Our target is a protein from Asparagus officinalis that contains a replication factor-A protein 1 N-terminal domain.

Target sequence: MSFDVVGIVITVKSIFSNPTSKRRKVIIVNKEFDQLLVTLRGDLAEIEGASLKILKDTKPVVALLSVIGRNYLGEFQLSTKSSTLVLMNPEIP

The site is a largely hydrophobic surface of strands, including V6, I8, V29, V61, A63 and L65, bordered by loops carrying K31, E32, F33, K59, N89 and E91. We approach it with an 89-residue minibinder, whose second and fourth helices form the interface.

Starting design, our first lead: MVLEILKSIITSFGAGSLAAIAAIQFIEEFKEMEKTGSKAQKKVIKENKKLLEKALNIAKKGTDEKSQKETFKILLDIFFKLILALKNQ

Here is the predicted structure of the unmutated complex.
Amino acid sequence: MSFDVVGIVITVKSIFSNPTSKRRKVIIVNKEFDQLLVTLRGDLAEIEGASLKILKDTKPVVALLSVIGRNYLGEFQLSTKSSTLVLMNPEIP
Amino acid sequence: MVLEILKSIITSFGAGSLAAIAAIQFIEEFKEMEKTGSKAQKKVIKENKKLLEKALNIAKKGTDEKSQKETFKILLDIFFKLILALKNQ
């Protein structure tokens, strides 16, 4: 259920905010050349997601530690949880 | 030698390819590793030198999609280890 993933970020979408949630969708290419939709949630959507959007043209390598995988409407997708770490090539503050 | 391997991979697949993009990112991480002197990351490089040479040999054999996928996978496998070594917890 929980996964660690490494990949190149190819798409970073705008943040969606509702009264109860913040989320941001990104697309990564993993080691198998599969494009995976990842939903960043909460602070990860706002903070790490904004950093990735700034860097998107460089196609940064990211490591996602402890994400949840599920099938949604016939598509396998990843989502962050409170324990998820997003690690990028640059140093983490 | 590591930088030469990565530059050859970039040349083989072309700068816009995913394998070249991964190699470019790897070069930047390798340069930062040399500046900071991270022993954990240097150990990862040493332990994976043969795997890097395998990626170079694949890139020399051909630049087809299968070769690019295999090269990309190798680079990302090692890159993940470099990222984790830096995280040290």
């Amino acid at each position: 259920m929980s996964f660690d993933v490494v990949g190149i970020v190819i798409t970073v979408k705008s943040i969606f905010s509702n009264p109860t949630s913040k989320r941001r969708k990104v697309i990564i290419v993993n080691k198998e050349f599969d494009q995976l939709l990842v939903t960043l949630r909460g602070d990860l959507a706002e903070i790490e997601g904004a950093s990735l959007k700034i860097l998107k043209d460089t196609k940064p390598v990211v490591a996602l530690l402890s994400v949840i995988g599920r099938n949604y409407l016939g598509e396998f997708q990843l989502s962050t949880k409170s324990s998820t770490l997003v690690l990028m090539n640059p140093e983490i503050p | 030698m590591v930088l030469e391997i990565l530059k050859s991979i970039i040349t083989s697949f072309g700068a816009g390819s995913l394998a070249a993009i991964a190699a470019i990112q790897f070069i930047e991480e390798f340069k930062e590793m040399e500046k900071t002197g991270s022993k954990a990351q240097k150990k990862v490089i040493k332990e994976n030198k043969k795997l890097l040479e395998k990626a170079l040999n694949i890139a020399k054999k051909g630049t087809d999609e299968k070769s690019q996928k295999e090269t990309f996978k190798i680079l990302l496998d090692i890159f993940f280890k470099l990222i984790l070594a830096l995280k040290n917890q």

Every structure and every effect on binding here comes from computation, not experiment.

## F72I

The F72I mutant is predicted to bind far less tightly than the current lead. Binder F72 lies against target I8, V29, K31 and F33. Isoleucine is also hydrophobic, but probably too short to span that patch, and no reliable pose emerges. We keep phenylalanine.

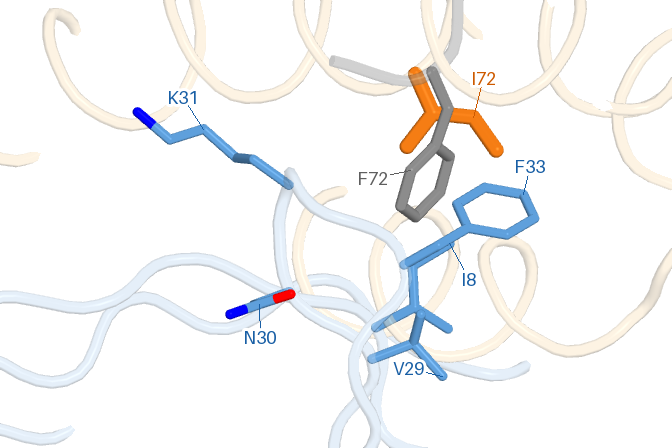
F72I overlaid on the earlier pose near target I8, V29, K31 and F33, with the old side chain gray, the new one orange and target residues blue. Throughout, dashed lines are the polar contacts of just the one model drawn; the text follows the consensus of the predictions, so the two can differ.

## A22F

Once A22F is made, the predicted interaction is severely undermined. Binder A22, on the second helix, only grazes target I8. The mutant cannot be placed with confidence, perhaps because there is no room for a ring, so alanine stays.

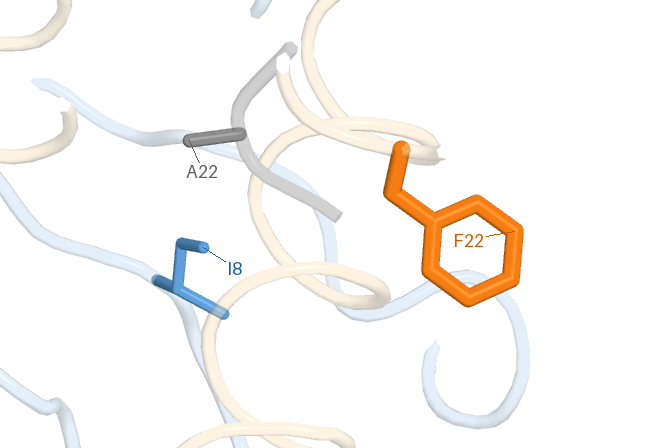
A22F overlaid on the earlier pose, beside target I8.

## E29F

E29F: a much worse binder, by prediction. Binder E29 just brushes target N89, and that light contact does little to explain why the mutant's pose becomes uncertain. A rigid ring may suit this polar edge poorly. The lead stands.

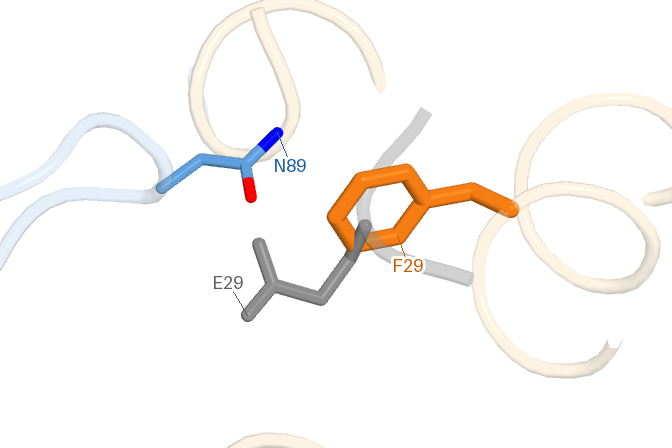
E29F overlaid on the earlier pose, beside target N89.

## L76P

The modelled interaction of the L76P mutant loses much of the current lead's strength. Binder L76 rests on target K31 and V61. Proline removes that reach and probably distorts the fourth helix too. There is no dependable pose, and we leave it behind.

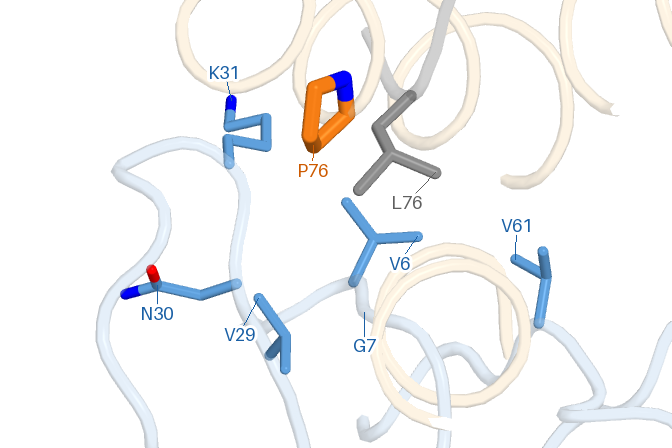
L76P overlaid on the earlier pose, near target K31 and V61.

## K69S

The complex with the K69S mutant is expected to be far weaker than the current lead's. Binder K69 leans on target F33, presumably through lysine's long hydrocarbon stem. Serine has no such stem, and the model finds no convincing placement. Lysine remains.

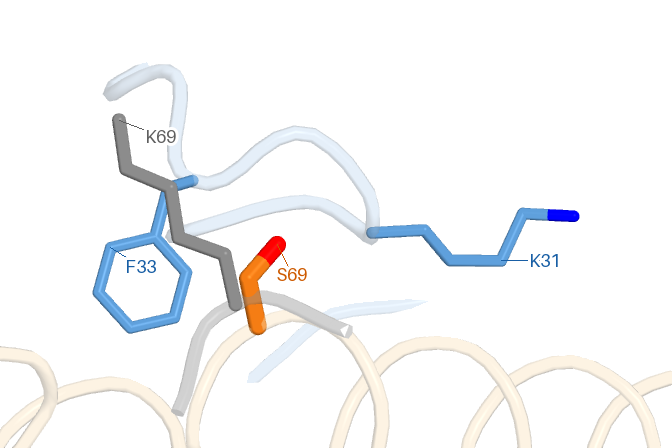
K69S overlaid on the earlier pose, near target K31 and F33.

## L86K

With L86K, the computed interaction is strengthened. Binder L86 has no consistent target contact, whereas lysine just reaches target N89 and E91. A positive charge plausibly suits that acidic neighbour, although no salt bridge appears. This mutant becomes the current lead.

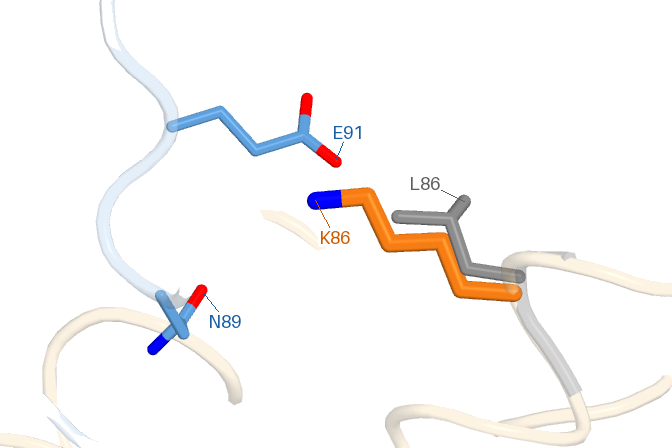
L86K with target N89 and E91.

## F80V

F80V: a far worse predicted binder. Binder F80 covers target D4, V6, A63 and L65 on the strands. Valine probably leaves much of that surface uncovered, and the mutant has no trustworthy pose. We keep the ring.

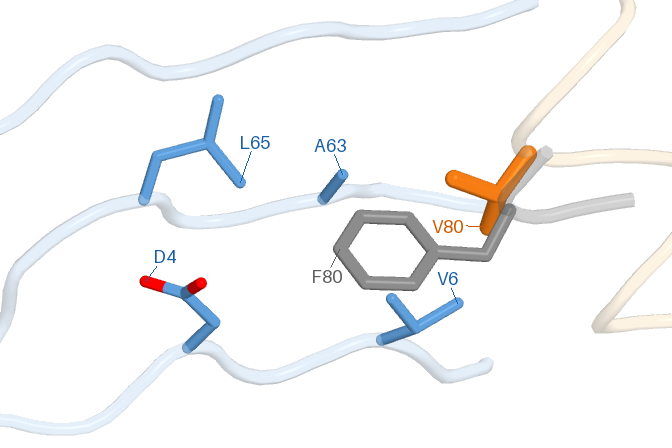
F80V with target D4, V6, A63 and L65.

## K81E

The K81E mutant roughly keeps the predicted strength of the current lead. Neither side chain makes steady contact with the target, which may be why reversing the charge is tolerated. Elsewhere, contacts shuffle: binder E29 gains a hydrogen bond to target N89, for instance, while binder L18 leaves target V29. The substitution is not carried forward.

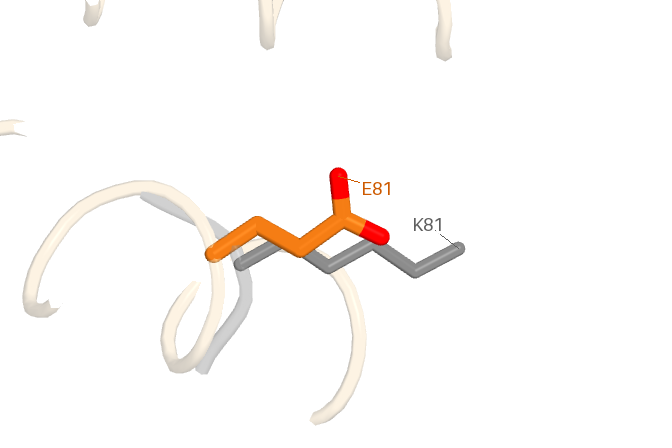
K81E, with no target residue close enough to draw.

## L76A

The L76A mutant is modelled to bind much less tightly than the current lead. Binder L76 presses against target K31; with alanine, the pose is uncertain. Since alanine favors helices, this suggests that the leucine side chain itself matters, beyond any damage proline does to the backbone. Leucine stays.

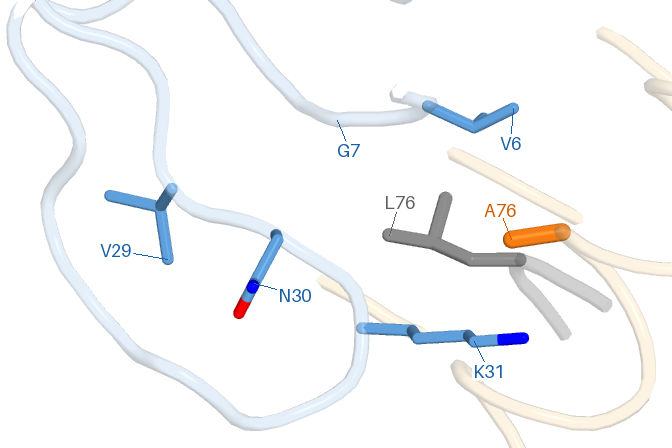
L76A near target V6, G7, V29 and K31.

## D77I

Once D77I is made, the predicted interaction is greatly weakened. Binder D77 touches target K31 and forms a salt bridge with it. Isoleucine cannot pair with that charge, a likely reason why no reliable pose is found. The lead is unchanged.

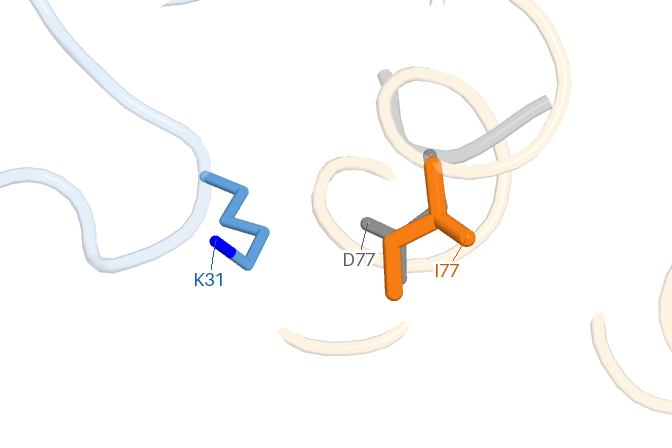
D77I with target K31.

## I21F

I21F: a better binder in the prediction. Binder I21 contacts target I8 and K59, while phenylalanine keeps only K59. The flat ring may lie better along the lysine's stem, and binder Q25 also gains a backbone hydrogen bond with target N89. Either could contribute. The current lead now carries L86K and I21F.

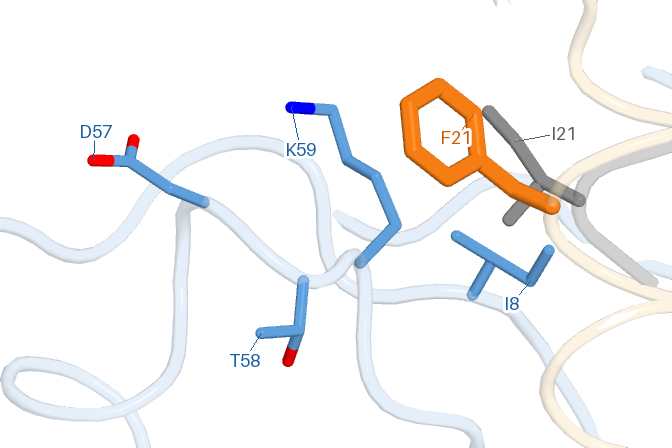
I21F with target I8, D57, T58 and K59.

## F72R

The interaction of the F72R mutant is computed to fall far below the current lead's. Binder F72 nestles among target I8, V29 and F33. Arginine brings a charge into that hydrophobic patch, and the placement becomes doubtful. Taken with isoleucine, this points to a need for a broad, nonpolar ring, which we retain.

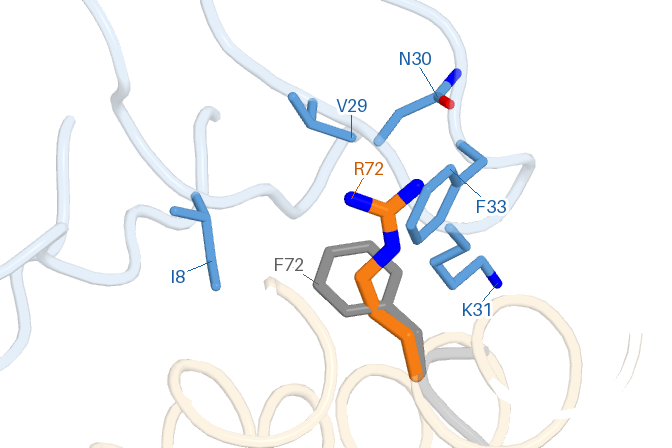
F72R overlaid on the earlier pose, near target I8, V29 and F33.

## A22L

The complex with A22L is predicted to be much weaker than the current lead's. Alanine skims target I8, and leucine adds only a faint touch on V61. Nearby, binder Q25 trades its packing on target V61 and its bond with N89 for hydrogen bonds to the K59 and V61 backbone, and binder E29 loses target N89. As with phenylalanine, extra bulk seems to disturb the helix's seating. We keep alanine.

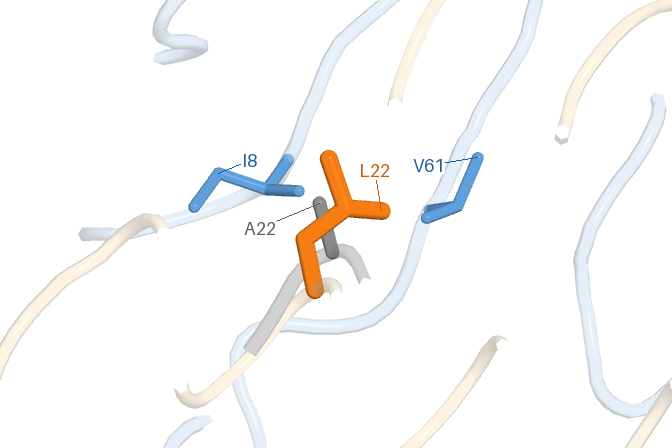
A22L with target I8 and V61.

## E29M

After E29M, the modelled interaction is about as strong as in the current lead. Methionine lies against target N89, as glutamate does by now, while binder Q25 gains target P60 and loses its bond with N89. So the charge looks dispensable, and flexibility may be what phenylalanine lacks. We do not adopt it.

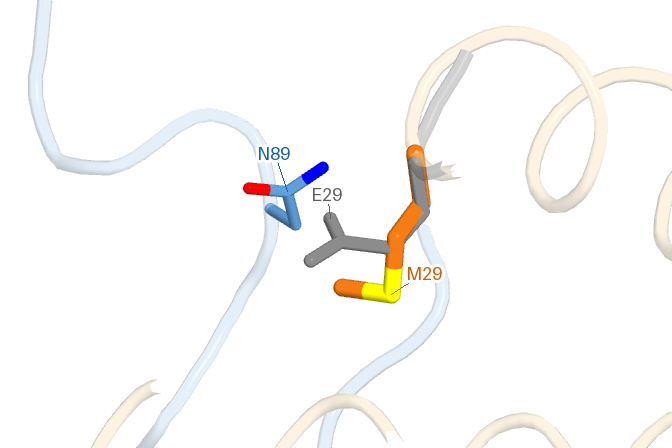
E29M with target N89.

## F79Q

F79Q: an improvement in predicted binding. Binder F79 contacts target V61 and N89; glutamine keeps V61 alone. Binder Q25 again picks up target P60 and drops its bond with N89, but that also happens in E29M without benefit. A slimmer, polar side chain may suit this spot, though the contacts do not settle why. F79Q joins the current lead.

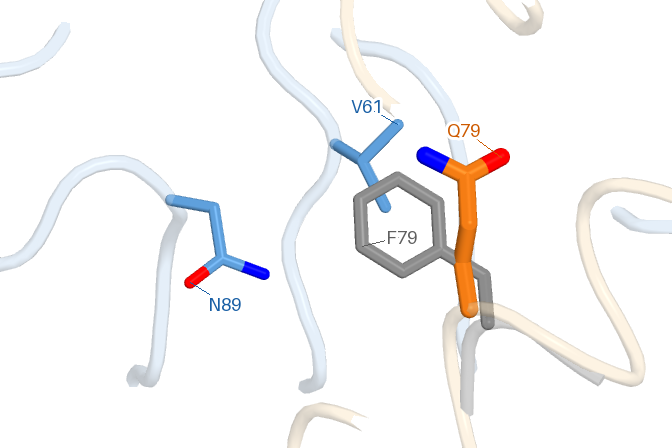
F79Q with target V61 and N89.

## F26Q

The F26Q mutant loses a great deal of predicted strength against the current lead. Neither residue touches the target consistently, yet binder Q25 loses its hydrogen bond to the target T58 backbone, and binder K73 its packing on target K31. Perhaps the ring supports the binder's own fold. Phenylalanine stays.

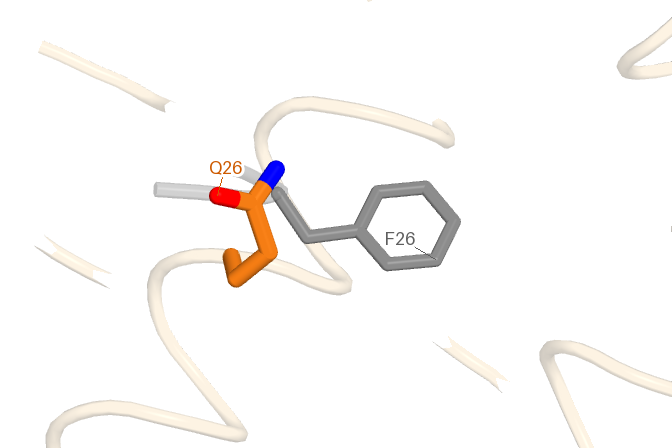
F26Q, with the old binder overlaid on the new pose and no target residue close enough to draw.

## What the target asks for

The best design combines I21F, F79Q and L86K. It is predicted to bind far better than the start, and its interface is modelled with confidence.

Final sequence: MVLEILKSIITSFGAGSLAAFAAIQFIEEFKEMEKTGSKAQKKVIKENKKLLEKALNIAKKGTDEKSQKETFKILLDIQFKLILAKKNQ

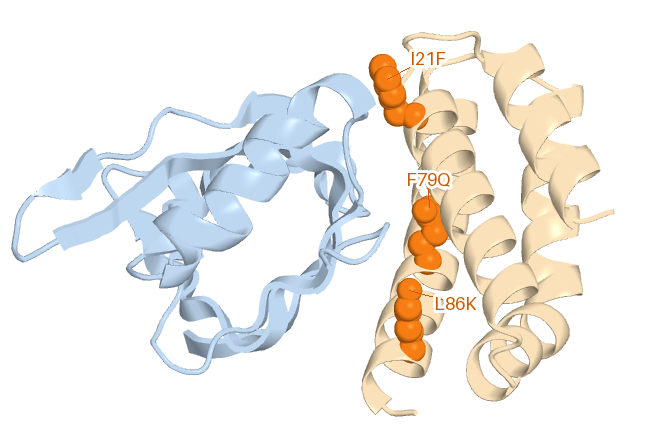
The whole final complex, with the target pale blue, the binder pale orange and the changed side chains as orange spheres.

The predictions favor large hydrophobic side chains along the binder's fourth helix: F72 on target I8, V29 and F33, L76 on target G7, K31 and V61, and F80 on target V6, A63 and L65. Around these, they favor a long side chain at binder 69 against target F33, and an acid at binder 77 facing target K31. Binder L18, Q25, K73, I83, L84 and K87 also make contacts, but are untested here.

Toward the edges, the models prefer an aromatic ring at binder 21 against target K59, glutamine at binder 79 by target V61, and lysine at binder 86 near target E91. Binder 29 accepts flexible glutamate or methionine, and binder 81 either charge.

The predictions argue against shrinking the hydrophobic anchors, putting a positive charge at binder 72 or proline at 76, enlarging binder A22, and placing a ring at binder 29. They also favor keeping binder F26, even though it makes no steady contact with the target.